The target is a Cupin 2 conserved barrel domain-containing protein from Teratosphaeriaceae, or possibly one domain of it: MIEPTNLRPITRFITTHNAEGKSVLFKKLTERVPQTEIQGGDAYFALPYVTEQFPVDMTDDKDLDSYSKFLTSAPGLRSAPSRTLDLGIVLEGEIELSLDSGETRRMLPGDQCIQRGTMHAWRNCSDTMWARMIFVLQASQPLVVGGEKLGEDLTDMRDVRASS

The starting design is a 69-residue minibinder: GSLTIILIMDFRNKPDEDGSDKYFSPSLDIEEDDDGQKYYVLRIRAYKTNPDDGELELIDEIEIFFPIP

Co-folded model of the target and the binder:
Amino acid sequence: MIEPTNLRPITRFITTHNAEGKSVLFKKLTERVPQTEIQGGDAYFALPYVTEQFPVDMTDDKDLDSYSKFLTSAPGLRSAPSRTLDLGIVLEGEIELSLDSGETRRMLPGDQCIQRGTMHAWRNCSDTMWARMIFVLQASQPLVVGGEKLGEDLTDMRDVRASS
Amino acid sequence: GSLTIILIMDFRNKPDEDGSDKYFSPSLDIEEDDDGQKYYVLRIRAYKTNPDDGELELIDEIEIFFPIP
């Protein structure tokens, strides 16, 4: 396992109830969250938790059972890209946000960004230190901007530019 | 059905041979296969700067599928 040199391992605690209804720690999942390598080790990601319904059904740990499952193969999918509502927070290091307008913002630990279906990209501002971000992602309803439904008939939405 | 994903990303900016910066972008989409099964799709895209014009080029993409009941 390759780990970033300046970052602590990702640790996650989950709570549940015992048979008497007291709050306890859930022990059927490891507290160290596994990471998956991307781009030959230039990035890693972890999924500490996922819910798939609202309201969340936590009866008999159903939410945790659902979280533990992944589909490992995909049939031929057709993309109708929705835009994502996400909250992004810098946890470690210094991150540049780049929007497809050419606007950028430099973010430090604790700084937050709310992406409302917007085209964007994240860059680590350091060429020597690893950075860490946490995201909360939700799919959103389709958006119409300027008379256009975003994500339809726009096959080349790769207009995000590097900061200059 | 409503999906919420918590995602943590660690990343570095180690330039490749041409000095290009690396960028990353997570997203969440809804897609449907030919049988009508719907999925949330978490995508994590990686880009590099094109040194000739400064535009971002997609260089990698990871997809994770979450079936919608």
């Amino acid at each position: 396992m390759i780990e970033p040199t300046n970052l602590r391992p990702i640790t996650r605690f989950i709570t549940t109830h015992n048979a008497e209804g007291k709050s306890v720690l859930f022990k059927k999942l490891t507290e160290r969250v596994p990471q998956t390598e991307i781009q030959g080790g230039d990035a890693y990601f972890a999924l500490p938790y996922v819910t798939e319904q609202f309201p969340v059904d936590m009866t008999d740990d159903k939410d945790l059972d659902s979280y533990s499952k992944f589909l490992t193969s995909a049939p031929g999918l057709r993309s109708a890209p929705s835009r994502t509502l996400d909250l992004g927070i810098v946890l470690e290091g210094e991150i540049e946000l780049s929007l497809d307008s050419g606007e950028t913002r430099r973010m430090l630990p604790g700084d937050q960004c709310i992406q409302r279906g917007t085209m964007h990209a994240w860059r680590n501002c350091s060429d020597t230190m690893w950075a860490r971000m946490i995201f909360v992602l939700q799919a959103s309803q389709p958006l119409v901007v300027g008379g256009e439904k975003l994500g339809e008939d726009l096959t080349d939405m790769r207009d995000v530019r590097a900061s200059s | 059905g409503s999906l919420t994903i918590i995602l943590i990303m660690d990343f570095r900016n180690k330039p490749d041979e041409d000095g290009s910066d690396k960028y990353f972008s997570p997203s969440l989409d809804i897609e449907e296969d030919d049988d009508g099964q719907k999925y949330y799709v978490l995508r994590i895209r990686a880009y590099k700067t094109n040194p000739d014009d400064g535009e971002l080029e997609l260089i990698d993409e990871i997809e994770i599928f979450f079936p919608i009941p």

The site spans several target strands and their adjoining loops. The binder's first strand lies between target segments 44–51 and 131–137, making backbone hydrogen bonds with both. Its second strand runs past target Trp122 and Thr84, while the third and fourth cover a largely nonpolar surface that includes target Ile38, Phe45, Leu47 and Phe70. All structures and effects described here are computed, not measured. Each mutant is built on and compared with the baseline, the best design up to that point, and all substitutions are in the binder.

Pro26Asp + Phe65Met leaves computed binding about the same. In the second strand, Asp26 keeps the proline's contact with target Phe135 and adds hydrogen bonds to target His120 and Trp122, but its negative charge lies near target Asp86, which may offset them. In the fourth strand, Met65 still meets target Ala74 and Leu77 and also reaches Pro75. The starting design remains the baseline.

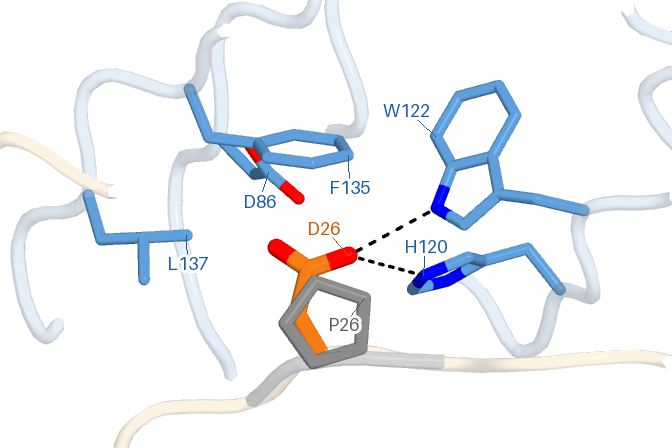
Pro26Asp near target Asp86, His120, Trp122 and Phe135, with the old side chain in gray, the new one in orange and target residues in blue. In every panel, a dashed line is a polar contact in that particular model; some don't hold up in repeat predictions, and the text doesn't count them.

Asp21Asn + Ile59Val is predicted to improve binding. Binder loop residue 21 rests against target Arg123 with or without its charge, and the shorter Val59 in the fourth strand still touches target Gln39. Nearby, binder Pro15 gains a contact with target Asp127. These small differences do not clearly explain the gain, and neither substitution can be credited alone. Both enter the baseline.

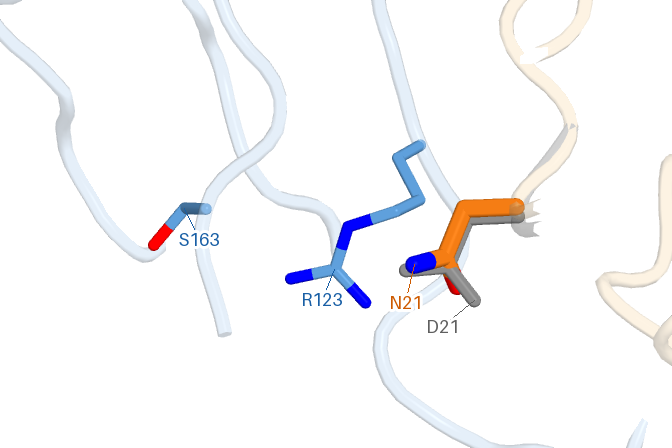
Asp21Asn beside target Arg123 and Ser163.

Ile8Val + Asn13Ile is neutral in the calculation and is not kept. Despite losing a carbon, first-strand Val8 still fits among target Ile10, Pro48, Arg132 and Ile134. In the following loop, Ile13 gives up the asparagine's hydrogen bond to the backbone of target Asn124 and lies along target residues 127–130, so new packing may compensate for a lost polar contact.

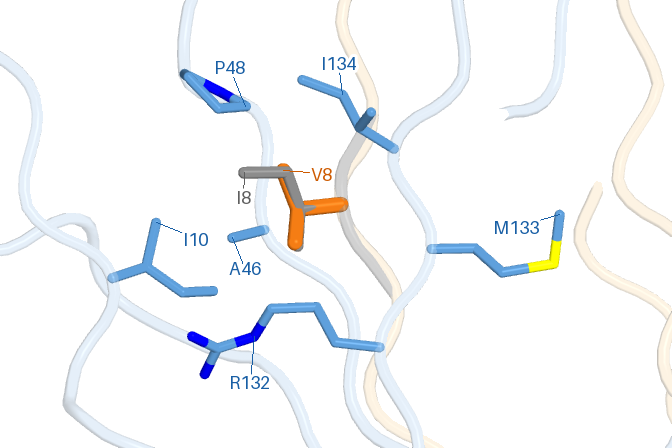
Ile8Val among target Ile10, Pro48, Arg132 and Ile134.

With Ser27Lys + Ile64Phe, computed binding goes down sharply. Second-strand Ser27 only grazes the target, whereas the lysine forms a salt bridge with target Glu152 but also approaches the positive charge of target Arg83. Fourth-strand Ile64 touches target Phe45 and Phe70, and the phenylalanine retains only Phe45. Binder Leu28 also loses its backbone hydrogen bond to target Thr84. Repulsion, a poorly fitting ring or both could be responsible, and the pair is dropped.

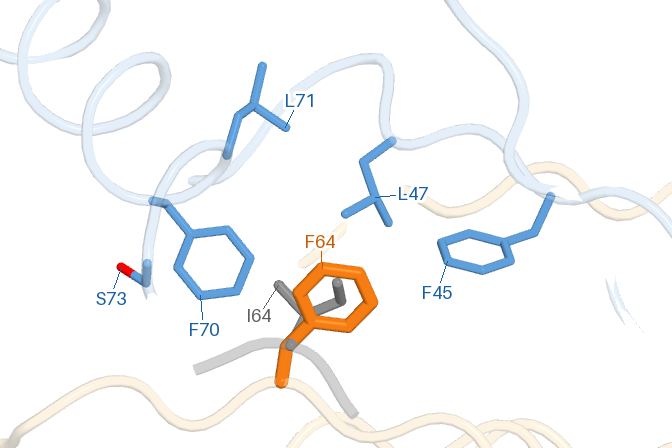
Ile64Phe with target Phe45, Leu47 and Phe70.

Ser2Lys + Asp10Asn has little predicted effect, so the baseline stands. Near the binder's N terminus, residue 2 pairs with target Gln53 through its backbone, which lysine does as well as serine. In the first strand, Asn10 exchanges the salt bridge to target Arg132 for a hydrogen bond while keeping the bonds to target Gln35 and Tyr44. A negative charge therefore appears dispensable here.

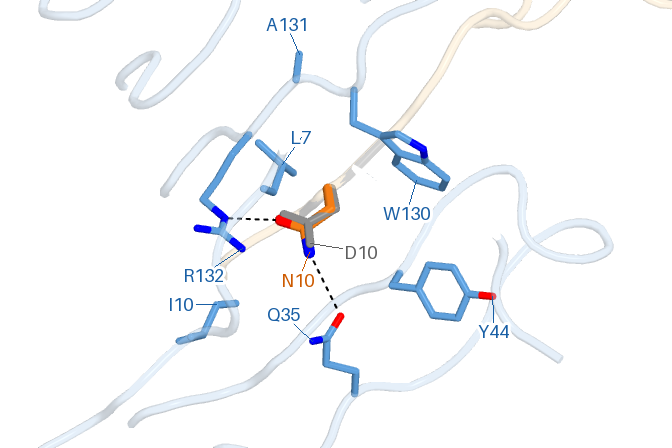
Asp10Asn near target Gln35, Tyr44, Trp130 and Arg132.

Phe24Trp + Glu31Tyr is disfavored by the calculation and is set aside. Both positions are in the second strand. The larger Trp24 keeps its contacts with target Asp42 and Ala43 and extends to Ile38 and Gln39, while Tyr31 lies along target residues 77–79 as the glutamate does. Between them, binder Leu28 loses its hydrogen bond to target Thr84, and binder Ile30 leaves target Ala139. The added bulk may unsettle the strand.

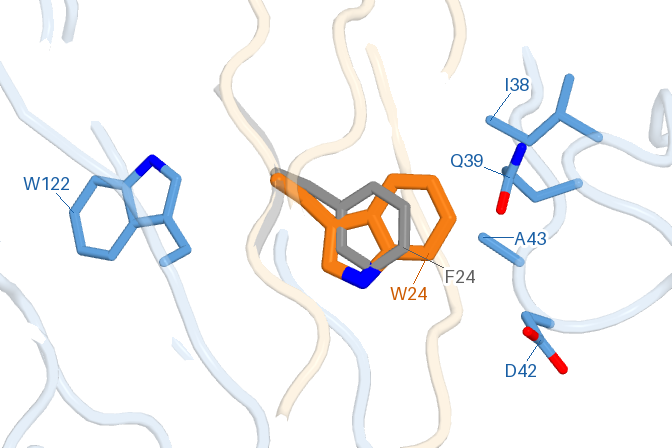
Phe24Trp beside target Ile38, Gln39, Asp42, Ala43 and Trp122.

For Phe11Met + Ser25Thr, computed binding goes up. At the end of the first strand, Met11 preserves the backbone hydrogen bonds and the packing against target Ile95 and Met133, although it sheds the ring's other contacts, including target Ala43 and Trp122. Second-strand Thr25 keeps the hydrogen bond to the backbone of target His120 and now also packs against that residue. A flexible methionine may fit more easily, and β-branched threonine generally suits strands, but their contributions are not separated. Both are carried forward.

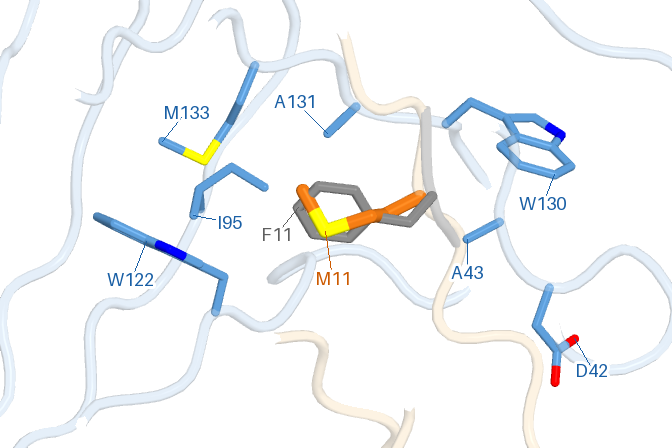
Phe11Met among target Ala43, Ile95, Trp122 and Met133.

Leu28Tyr + Ile30Asn is predicted to impair binding severely. In the second strand, Tyr28 still covers target residues 137–139 and gains a hydrogen bond to the backbone of Ala139, but its own backbone bond to target Thr84 disappears. Asn30 keeps its pairing with target Ala80 while losing the isoleucine's packing against target Ser82 and Ala139. This patch seems to prefer aliphatic side chains, though either substitution could dominate the loss. Neither is retained.

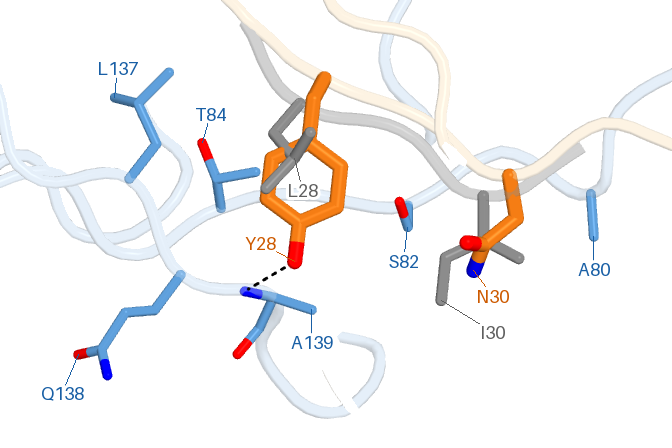
Leu28Tyr + Ile30Asn with target Ala80, Ser82, Thr84 and Ala139.

The calculation disfavors Val41Phe + Phe65Tyr, and the baseline is unchanged. Third-strand Val41 just brushes target Leu77, and the phenylalanine finds no stable partner on the target. In the current baseline, Phe65 lies against target residues 71–74 and Leu77 and pairs with the backbone of Leu71. Tyr65 has only a backbone hydrogen bond to target Ser73. Its hydroxyl may be hard to accommodate, or the bulk at binder position 41 may displace it.

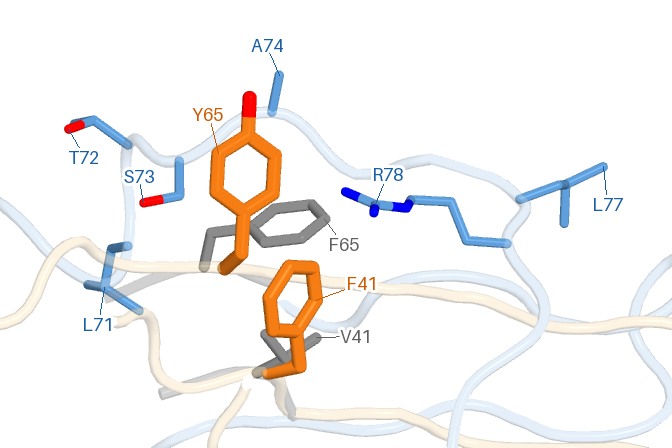
Val41Phe + Phe65Tyr near target Leu71, Ser73, Ala74 and Leu77.

Leu7Pro + Phe66Asp is strongly disfavored by the calculation and is discarded. In the middle of the first strand, Pro7 stays against target Phe135 and reaches Leu137, but abandons target Phe45 and Leu47. Proline also lacks an amide hydrogen and tends to distort strands. In the fourth strand, Asp66 loses the ring's contact with target Val50 and brings a negative charge close to target Glu52. Either change could plausibly disrupt the nonpolar center of the interface.

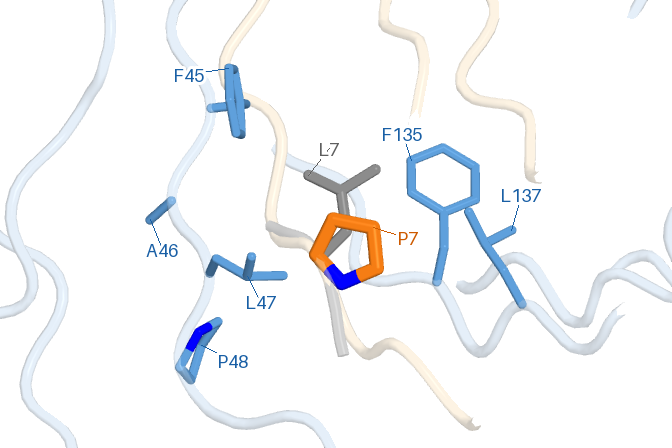
Leu7Pro among target Phe45, Leu47, Phe135 and Leu137.

Computed binding holds steady with Leu7Met + Asp10Gln, which is not adopted. Binder Met7 reproduces the leucine's contacts with target Phe45, Leu47 and Phe135, as might be expected of a hydrophobic residue of similar size. Binder Gln10 loses the hydrogen bond to target Gln35 and replaces the salt bridge to target Arg132 with a hydrogen bond and packing. Backbone pairing survives at both positions.

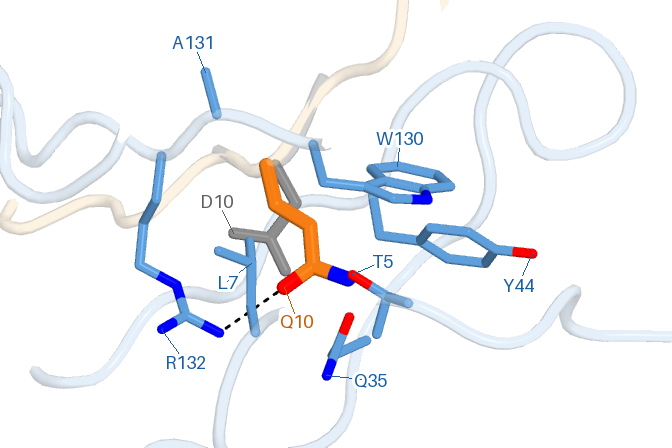
Asp10Gln beside target Leu7, Gln35, Tyr44 and Arg132.

Met11Pro + Asn13Asp is predicted to impair binding. Pro11 keeps the backbone hydrogen bonds to target Asn124 and Ala131 but no longer reaches target Met133. Asp13 touches target Asn124 without bonding to its backbone, consistent with the loss of the side-chain amide donor. The intervening binder Arg12 loses its salt bridge to target Asp42. Because the neutral Ile13 mutant also lacks the side-chain bond to Asn124, that loss alone is an unlikely explanation. The baseline keeps Met11 and Asn13.

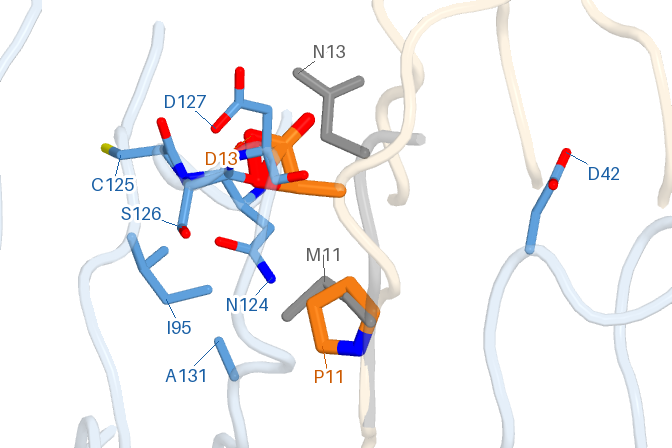
Met11Pro + Asn13Asp with target Asp42, Ile95, Asn124 and Ala131.

With Met9Tyr + Leu56Phe, computed binding goes down, and neither substitution is kept. First-strand Tyr9 trades the methionine's contact with target Phe135 for target Ile38, Ala43 and Phe45, while binder Lys22 and Phe24 stop packing against target Asp42. Fourth-strand Phe56 stays on target Met157 but exchanges Val160 for Leu154. The rings find new partners, possibly at the cost of crowding their neighbors.

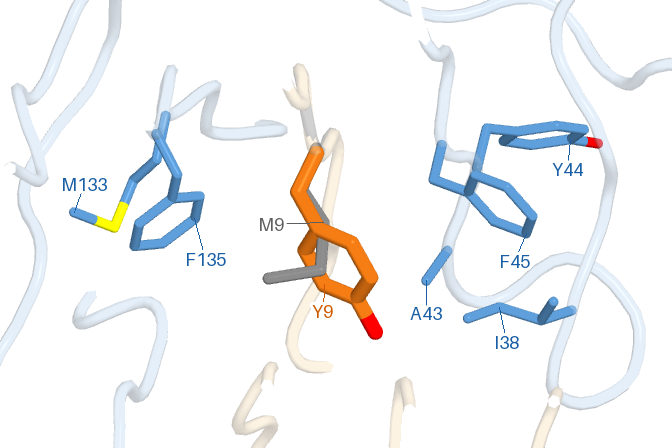
Met9Tyr among target Ile38, Ala43, Phe45 and Phe135.

Asp10Ile + Asp60Ser makes no appreciable difference to computed binding. Binder Ile10 cannot form the polar bonds to target Gln35 and Arg132, but it keeps the backbone pairing and packs against target Leu7, Tyr44, Trp130 and Arg132, which may compensate. In the fourth strand, Ser60 loses the aspartate's hydrogen bond to the backbone of target Gln39 and makes only marginal contact. The baseline retains both aspartates.

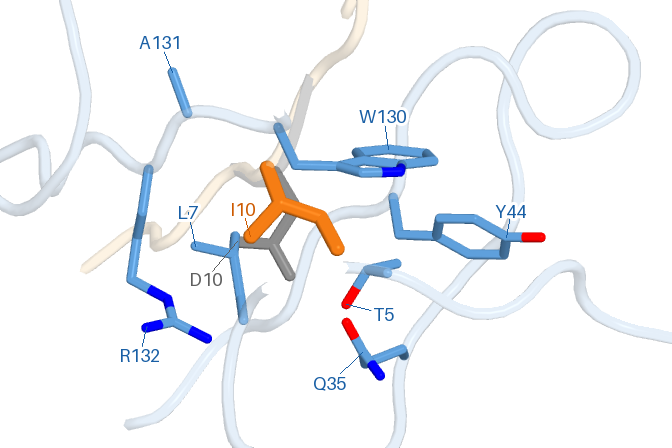
Asp10Ile near target Leu7, Tyr44, Trp130 and Arg132.

Met9Leu + Ile62Val is neither favored nor disfavored by the calculation and is not carried forward. Leu9 maintains the backbone bond to target Met133 and, unlike tyrosine, the contact with target Phe135. Fourth-strand Val62 still reaches target Ile38 and Phe45. Both sites appear to tolerate a modest change of shape among nonaromatic hydrophobic side chains.

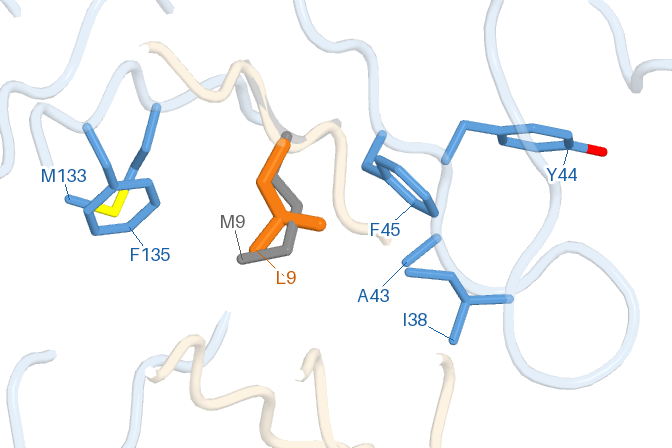
Met9Leu with target Phe45, Met133 and Phe135.

Phe24Met + Glu63Val is disfavored by the calculation and is not retained. Met24 keeps the backbone pairing with target Trp122 and the contact with Ala43, but shifts from target Asp42 to Ile38, and binder Met11 loses touch with target Met133. Fourth-strand Glu63 only skims target Leu71 and Thr72, and the valine makes no lasting contact. Together with the tryptophan mutant, this suggests that phenylalanine suits position 24, although each comparison includes a second substitution.

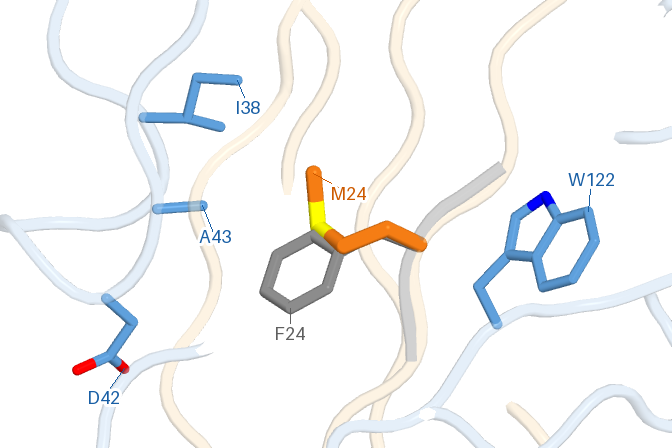
Phe24Met beside target Ile38, Asp42, Ala43 and Trp122.

The best design overall carries Phe11Met + Asp21Asn + Ser25Thr + Ile59Val. It is predicted to bind better than the starting design, and its interface is modelled with confidence. Its sequence is: GSLTIILIMDMRNKPDEDGSNKYFTPSLDIEEDDDGQKYYVLRIRAYKTNPDDGELELVDEIEIFFPIP

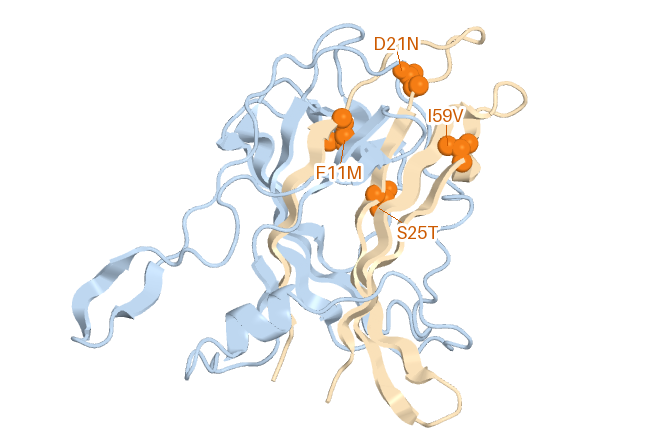
The final complex, with the target in pale blue, the binder in pale orange and side chains that differ from the starting design as orange spheres.

The predictions favor a binder whose first strand pairs with the target backbone on both edges and presents hydrophobic side chains of moderate size. Leucine or methionine serves at binder position 7, against target Phe45, Leu47 and Phe135, and also at position 9, while isoleucine or valine serves at 8. Binder position 10 is permissive, accepting aspartate, either amide or isoleucine with its backbone pairing intact. Binder Met11, against target Ile95 and Met133, is favored jointly with Thr25, against target His120, as is binder Asn21 with Val59.

In the other strands, the predictions support keeping binder Phe24 beside target Asp42 and Ala43, and the aliphatic binder Leu28 and Ile30 near target Ala139. They also support nonpolar residues at binder positions 62, 64, 65 and 66, over target Ile38, Phe45, Val50, Phe70 and Leu77. The features to avoid, each inferred from paired substitutions, are proline in the first strand, larger aromatic replacements at positions that are already packed, a polar residue at binder position 30, and like charges near target Arg83 or Glu52. Additional contacts are no guarantee of better computed binding, especially when existing backbone bonds or packing are lost in exchange.